The starting design was a nanobody of 119 residues, directed against a fungal Arf-GAP domain-containing protein.

Target sequence: MSERQSKSVQDRHERMLNEIVKQPGNEHCADCGSKNPRWASYSLGVFLCIRCAGIHRKMGTHISKVKSITMDQWTSEQIEVSSAK

Starting nanobody: QVQLQESGGGLVQAGGSLRLSCAASGSISSFNRMGWYRQAPGKLRELVAAINSRGRTDYADSVKGRFTISRDNAKNTVYLQMNSLKAEDTAVYYCNAEREVGDDQYDYWGQGTQVTVSS

The two are predicted to dock like this:
């Protein structure tokens, strides 16, 4: 059965990620330095702008696993990886 | 197996508008995200607009305010309304859909539609 998170869980995870991205070192895209990244590689533990996130997605999941902070469903494990730089 | 078919591309004058459509062979409500990428000759394919199943959107800075992504679940179609087009918007535009199963991500791509903006 495919997993589908409730809206309240998704909103809580988004709030957690928004707090993480505000921490020093996370406020700029790890690749290009653009401000206010809204994407992340949860396998590499870095935050990315939409342009660099698109490039990561084209490279393949064996290199980088990418999700949007605002649009994708996150597991607690994935959030933990992104917070534990 | 899901298939995506883009339409609505063409030649347009700078300052003009086009609306791209991406029709899916199955229900688009099953995808966690759909989006539009574009690729100009000699450039990397870049993500310009994305929309999730709840209607949340994100845009590349270069198109924000000019492009609008939307979806119609009843028609299994995603749209890209492109206004105030510039020469730099010239590219092949690709529809993309992403489905997540467990820890795996699966991407589906259309064949692309050419958009050419002349001055």
């Amino acid at each position: 059965m495919s997993e589908r998170q409730s809206k309240s869980v998704q909103d809580r995870h988004e709030r957690m990620l928004n707090e993480i991205v505000k921490q020093p070192g996370n406020e700029h895209c790890a690749d290009c330095g653009s401000k206010n990244p809204r994407w992340a590689s949860y396998s590499l533990g870095v935050f990315l702008c939409i342009r660099c996130a698109g490039i990561h997605r084209k490279m393949g999941t064996h290199i980088s696993k990418v999700k949007s902070i605002t649009m994708d469903q996150w597991t607690s494990e994935q959030i933990e990886v992104s917070s534990a730089k | 197996q899901v298939q995506l078919q883009e339409s609505g591309g063409g030649l347009v004058q700078a300052g003009g508008s086009l609306r791209l459509s991406c029709a899916a062979s199955g229900s688009i409500s099953s995808f966690n995200r759909m989006g539009w990428y574009r690729q100009a000759p000699g450039k990397l394919r870049e993500l310009v607009a994305a929309i999730n199943s709840r209607g949340r959107t994100d845009y590349a800075d270069s198109v924000k305010g000019r492009f609008t992504i939307s979806r119609d679940n009843a028609k299994n179609t995603v749209y890209l309304q492109m206004n105030s087009l510039k020469a730099e918007d010239t590219a092949v535009y690709y529809c993309n859909a992403e489905r997540e199963v467990g820890d795996d991500q699966y991407d589906y791509w259309g064949q692309g539609t050419q958009v050419t903006v002349s001055s």

Residues are numbered sequentially along each chain, not by an antibody scheme. All structures and binding changes described here were computed, and none was measured at the bench.

The nanobody sat on the target with its framework as well as its three CDR loops. Its Leu47 and Ala50 lay against a hydrophobic patch formed by the target's Trp39, Ile50 and Met71. Around this patch, binder Asp58 paired with target Arg38, binder Glu98 and Asp107 with target Arg57, and binder Arg33 with target Asp72.

## Gln105 to Val

The predicted outcome for Gln105 to Val, with the starting design as the parent sequence, was a loss. In CDR3, the glutamine had hydrogen-bonded to the backbone of target Val66, whereas valine rested against target Thr61. A new bond from binder Asn96 to target Arg57 did not compensate, suggesting that a slender polar side chain suited this site better. The swap was dropped.

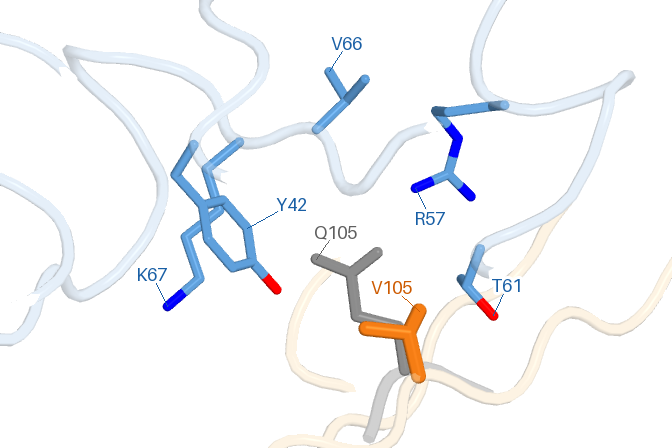
Gln105 to Val near target Thr61 and Val66, with the old side chain in gray, the new one in orange and target residues in blue. These views use one predicted model apiece and draw its polar contacts as dashes; the text goes by what most predictions agree on, which may be fewer bonds.

## Arg33 to Ile

The Arg33 to Ile variant behaved as an improved binder in the model. This CDR1 arginine had lain against target Trp39 and Met71 and formed a salt bridge with Asp72, but it also stood near the target's positively charged Arg57. Isoleucine gave up the bridge while touching Trp39, Met71 and Asp72. Keeping the hydrophobic contact without the repulsion probably explained the gain, and this variant became the parent sequence.

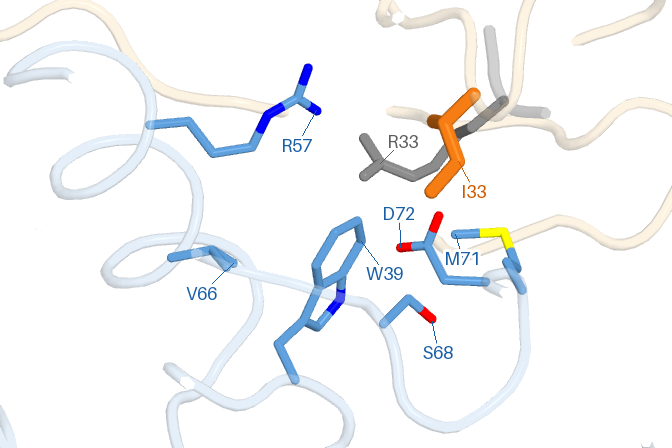
Arg33 to Ile among target Trp39, Arg57, Met71 and Asp72.

## Glu100 to Lys

With Glu100 swapped for Lys, the target was predicted to be engaged far better than by the parent sequence. The CDR3 glutamate had paired with target Lys67. Lysine instead formed a salt bridge with target Asp72, hydrogen-bonded to the backbone of Val66 and lay along Lys67. Elsewhere, binder Tyr37 gained contacts with target Arg57 and Lys58, while binder Gln105 lost its bond to Val66.

The charge reversal may have worked by supplying a partner for Asp72, which had lost its pairing with Arg33 and lay near the binder's acidic Glu98. Lys100 joined Ile33 in the parent sequence.

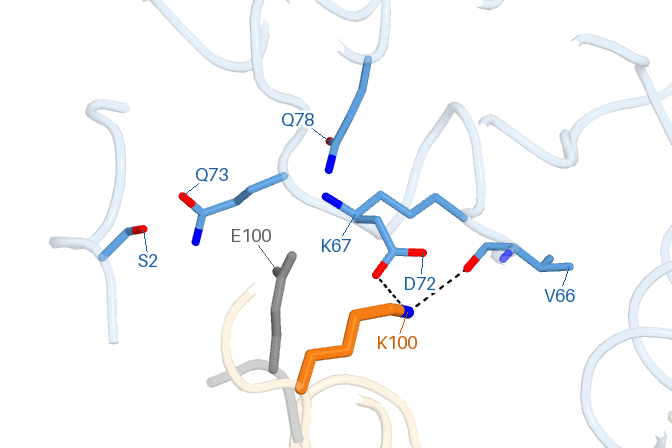
Glu100 to Lys beside target Val66, Lys67 and Asp72.

## Asp58 to Met

Asp58 to Met looked like a large step backward in the prediction. The CDR2 aspartate had formed a salt bridge with target Arg38, accepted a hydrogen bond from Trp39 and touched Ile50. The variant could not be placed reliably on the target, plausibly because methionine cannot replace those polar interactions. Asp58 stayed.

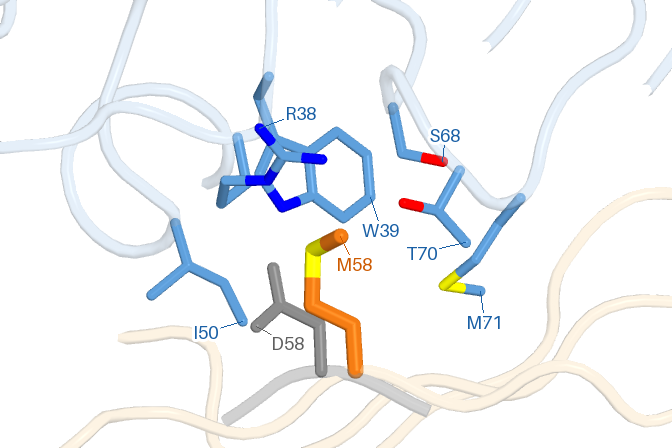
Asp58 to Met near target Arg38, Trp39 and Ile50.

## Val101 to Arg

Set against the parent sequence, the Val101 to Arg variant was about equal in predicted binding. Neither side chain at this CDR3 position made lasting contact with the target, so the added charge apparently had nothing to act on. Valine was kept.

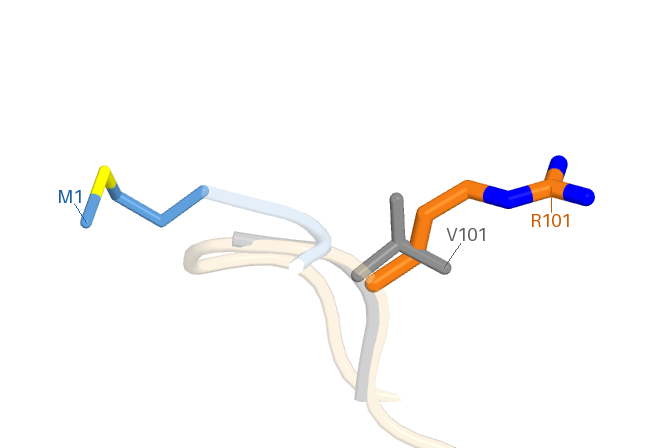
Val101 to Arg, shown with target Met1.

## Val101 to Ile

The computed outcome for Val101 to Ile was a wash. Isoleucine, like valine, found no stable contact, and its extra carbon presumably buried no target surface. The parent sequence stood.

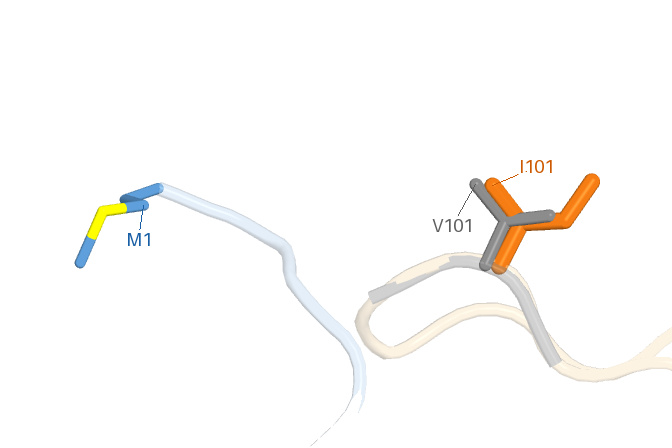
Val101 to Ile, shown with target Met1.

## Asp58 to Thr

The Asp58 to Thr variant was modelled as a severely compromised binder and was discarded. No dependable binding arrangement emerged. Threonine is small and can hydrogen-bond, so polarity alone seemed unable to replace the carboxylate that had joined target Arg38 and Trp39.

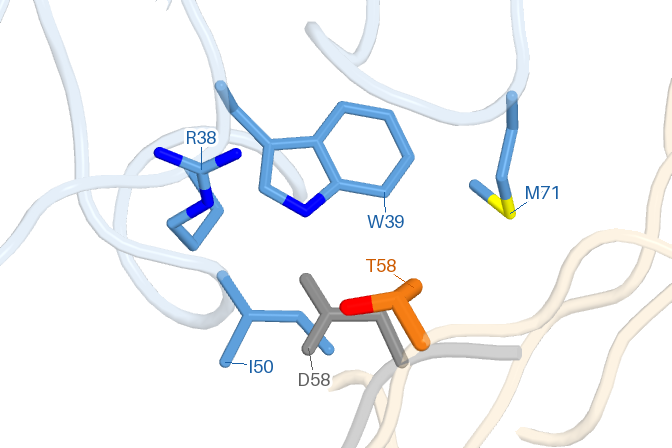
Asp58 to Thr near target Arg38, Trp39 and Ile50.

## Glu98 to Gln

With Gln in place of Glu98, the target was expected to be engaged less well than by the parent sequence. Glutamine still lay against target Arg57, but the salt bridge from this CDR3 position was gone. The swap also removed a like-charge approach to target Asp72, so the attraction to Arg57 appeared to outweigh that repulsion. Glu98 was retained.

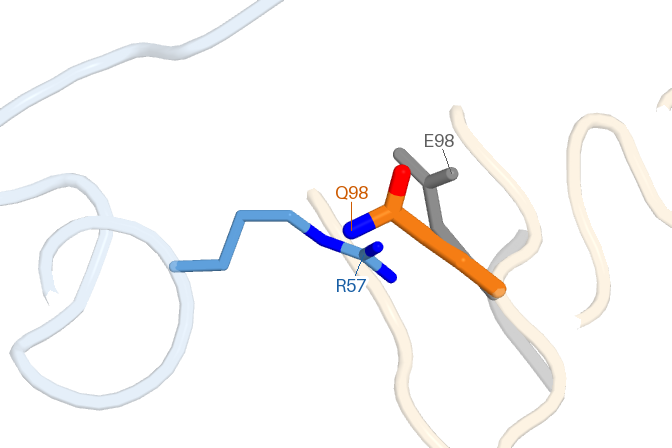
Glu98 to Gln beside target Arg57.

## Thr57 to Arg

Swapping the binder's Thr57 for Arg looked like an even trade in the model. Both side chains at this CDR2 position only grazed target Met71. A hydrogen bond appeared between the backbone of binder Tyr59 and target Arg38, with no evident benefit, and the swap was not adopted.

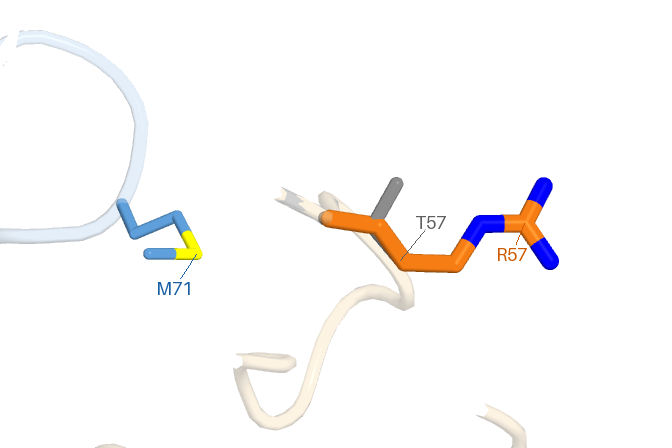
Thr57 to Arg near target Met71.

## Asn52 to His

The Asn52 to His variant proved far inferior to the parent sequence in predicted binding. Like the CDR2 asparagine, histidine lay against target Met71 and hydrogen-bonded to its backbone, so its own contacts did not explain the loss. Around it, however, binder Ile33 and Ala50 lost touch with Met71, while binder Arg56 and Asp58 picked it up. The larger ring may have disturbed a close fit around the methionine, and Asn52 stayed.

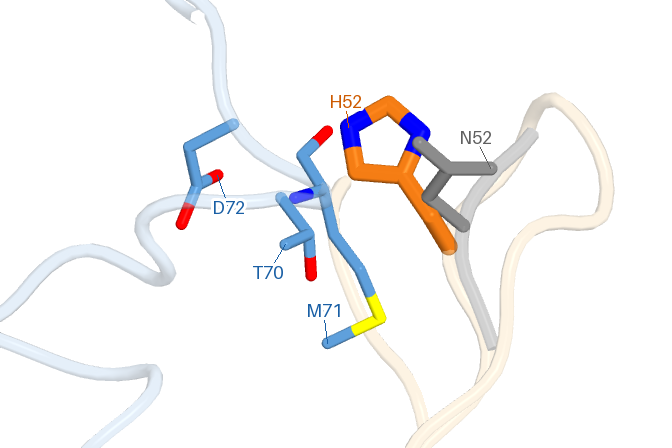
Asn52 to His beside target Thr70, Met71 and Asp72.

## Tyr59 to Trp

For Tyr59 to Trp, the predicted result was neither a gain nor a loss. The CDR2 tyrosine had only brushed target Ile50. Trp59 hydrogen-bonded to target Arg38 through its backbone, an interaction that made no direct use of the larger ring. Tyrosine remained.

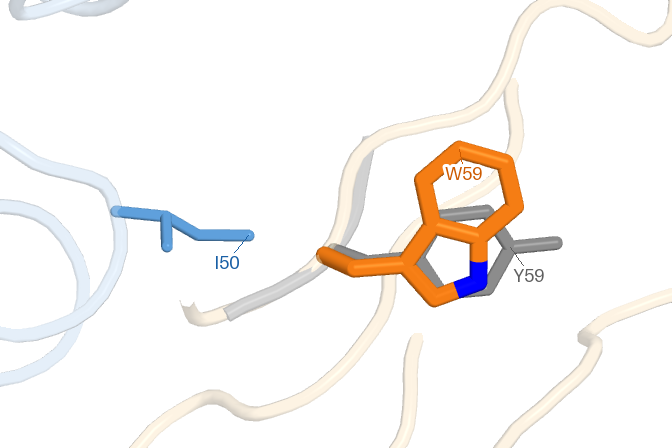
Tyr59 to Trp near target Ile50.

## Asp58 to Leu

In the model, the Asp58 to Leu variant behaved as a much poorer binder, with no credible placement on the target. Leucine resembles aspartate in shape but offers nothing polar to target Arg38 or Trp39. Together with methionine and threonine, it pointed to a need for the negative charge, and it too was rejected.

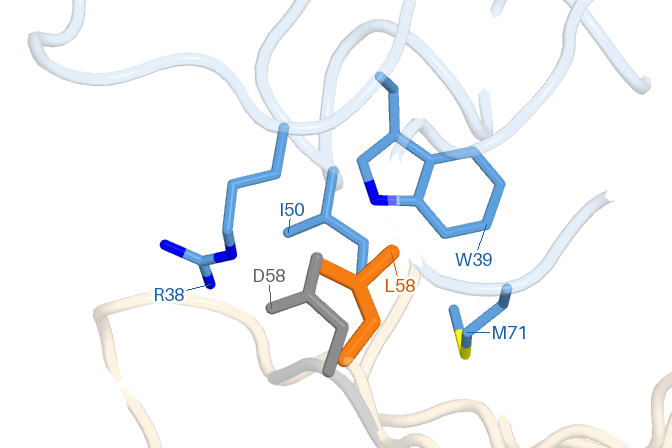
Asp58 to Leu, laid onto the earlier design's pose, near target Arg38, Trp39 and Ile50.

## Asn52 to Trp

With Asn52 replaced by Trp, predicted engagement of the target was far worse than for the parent sequence. The model settled on no trustworthy complex. As with histidine, the likely cause was too much bulk where asparagine had fitted against target Met71, and the swap was dropped.

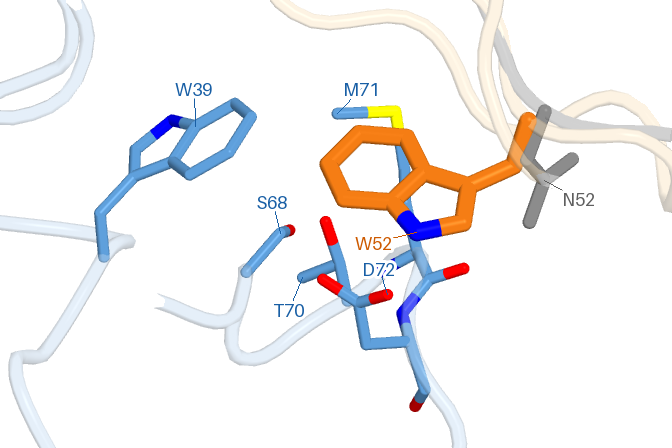
Asn52 to Trp, laid onto the earlier design's pose, near target Trp39, Met71 and Asp72.

## Tyr59 to Gly

Tyr59 to Gly looked like a wash computationally and was not carried forward. Glycine made the same backbone bond to target Arg38 as tryptophan had. Since the ring could be enlarged or removed with little effect, this side chain probably contributed little to the interface.

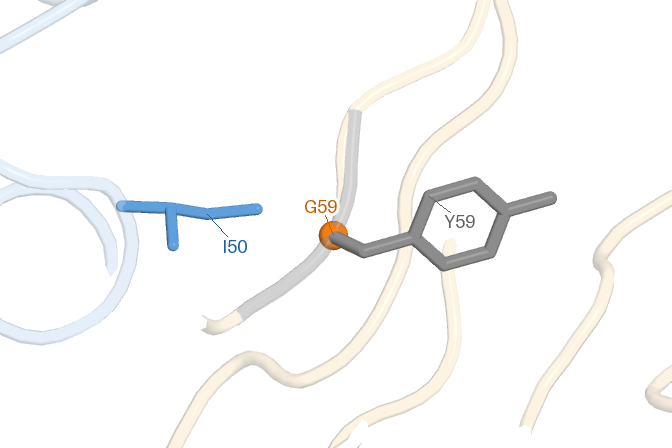
Tyr59 to Gly near target Ile50.

## Gln105 to Trp

Compared with the parent sequence, the Gln105 to Trp variant was predicted to bind far more poorly. By this stage the glutamine only skimmed target Arg57, Thr61 and Val66, yet tryptophan left the complex without a reliable arrangement. Those light contacts did not account for so large a loss, though a bulky ring may have crowded the site or altered CDR3. Gln105 was kept.

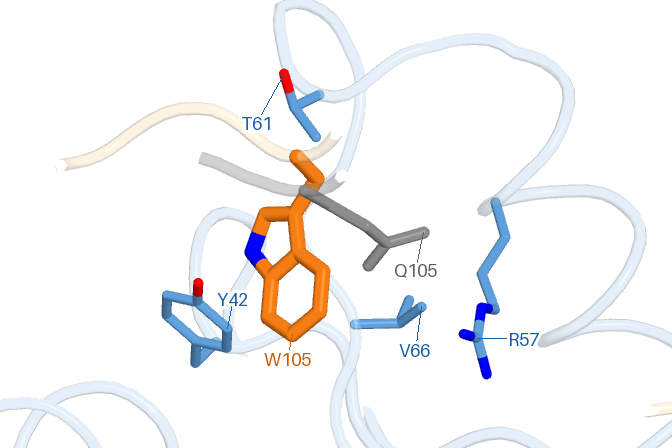
Gln105 to Trp near target Arg57, Thr61 and Val66.

## Ile33 to Trp

The modelled outcome for Ile33 to Trp was a loss. Tryptophan kept contact with target Trp39 but reached Arg57 instead of Met71, and binder Ala50 lost its own contact with Trp39. The patch seemed to suit a compact hydrophobic group better than either a broad ring or the original arginine. Ile33 stayed.

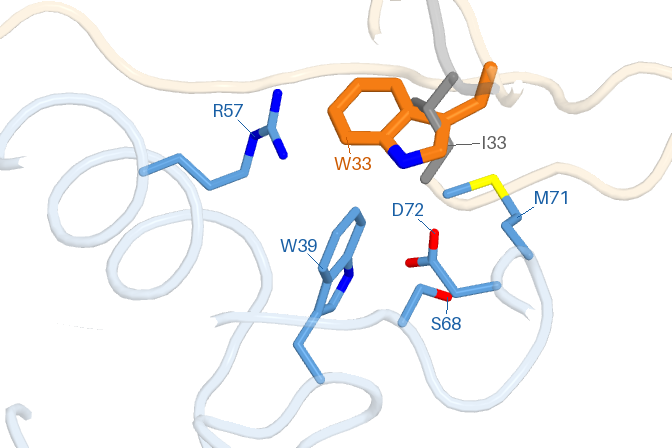
Ile33 to Trp among target Trp39, Arg57 and Met71.

## What the target favored

The best design carried two swaps, Arg33 to Ile and Glu100 to Lys. It was predicted to bind far better than the starting design, with a confidently modelled interface.

Final nanobody: QVQLQESGGGLVQAGGSLRLSCAASGSISSFNIMGWYRQAPGKLRELVAAINSRGRTDYADSVKGRFTISRDNAKNTVYLQMNSLKAEDTAVYYCNAERKVGDDQYDYWGQGTQVTVSS

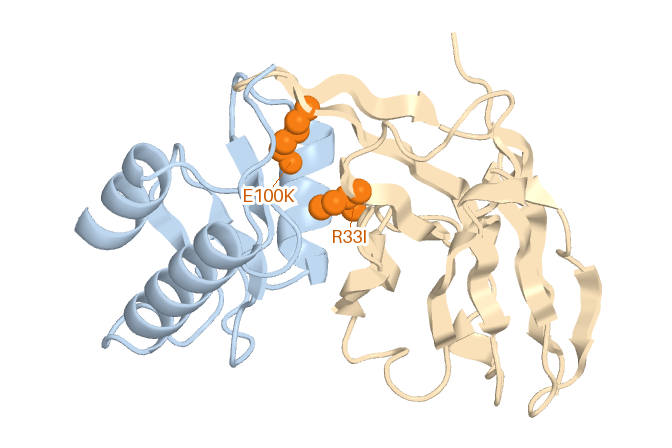
The whole final complex, with the target in pale blue, the binder in pale orange and the side chains that differ from the start as orange spheres.

The predictions favored a close fit over the target's Trp39 and Met71, with a compact hydrophobic residue at binder position 33 and a small polar one, asparagine, at 52. Around that patch they favored matched charges: binder Asp58 for target Arg38, Glu98 for Arg57 and Lys100 for Asp72. Framework residues Tyr37, Leu47 and Trp109 also lined the interface, although they were never varied.

The changes to avoid, on these predictions, were neutralizing binder Asp58 or Glu98, placing rings at 33 or 52, and replacing Gln105 with the hydrophobic residues tried. Binder positions 57, 59 and 101 tolerated their swaps but offered no predicted gain.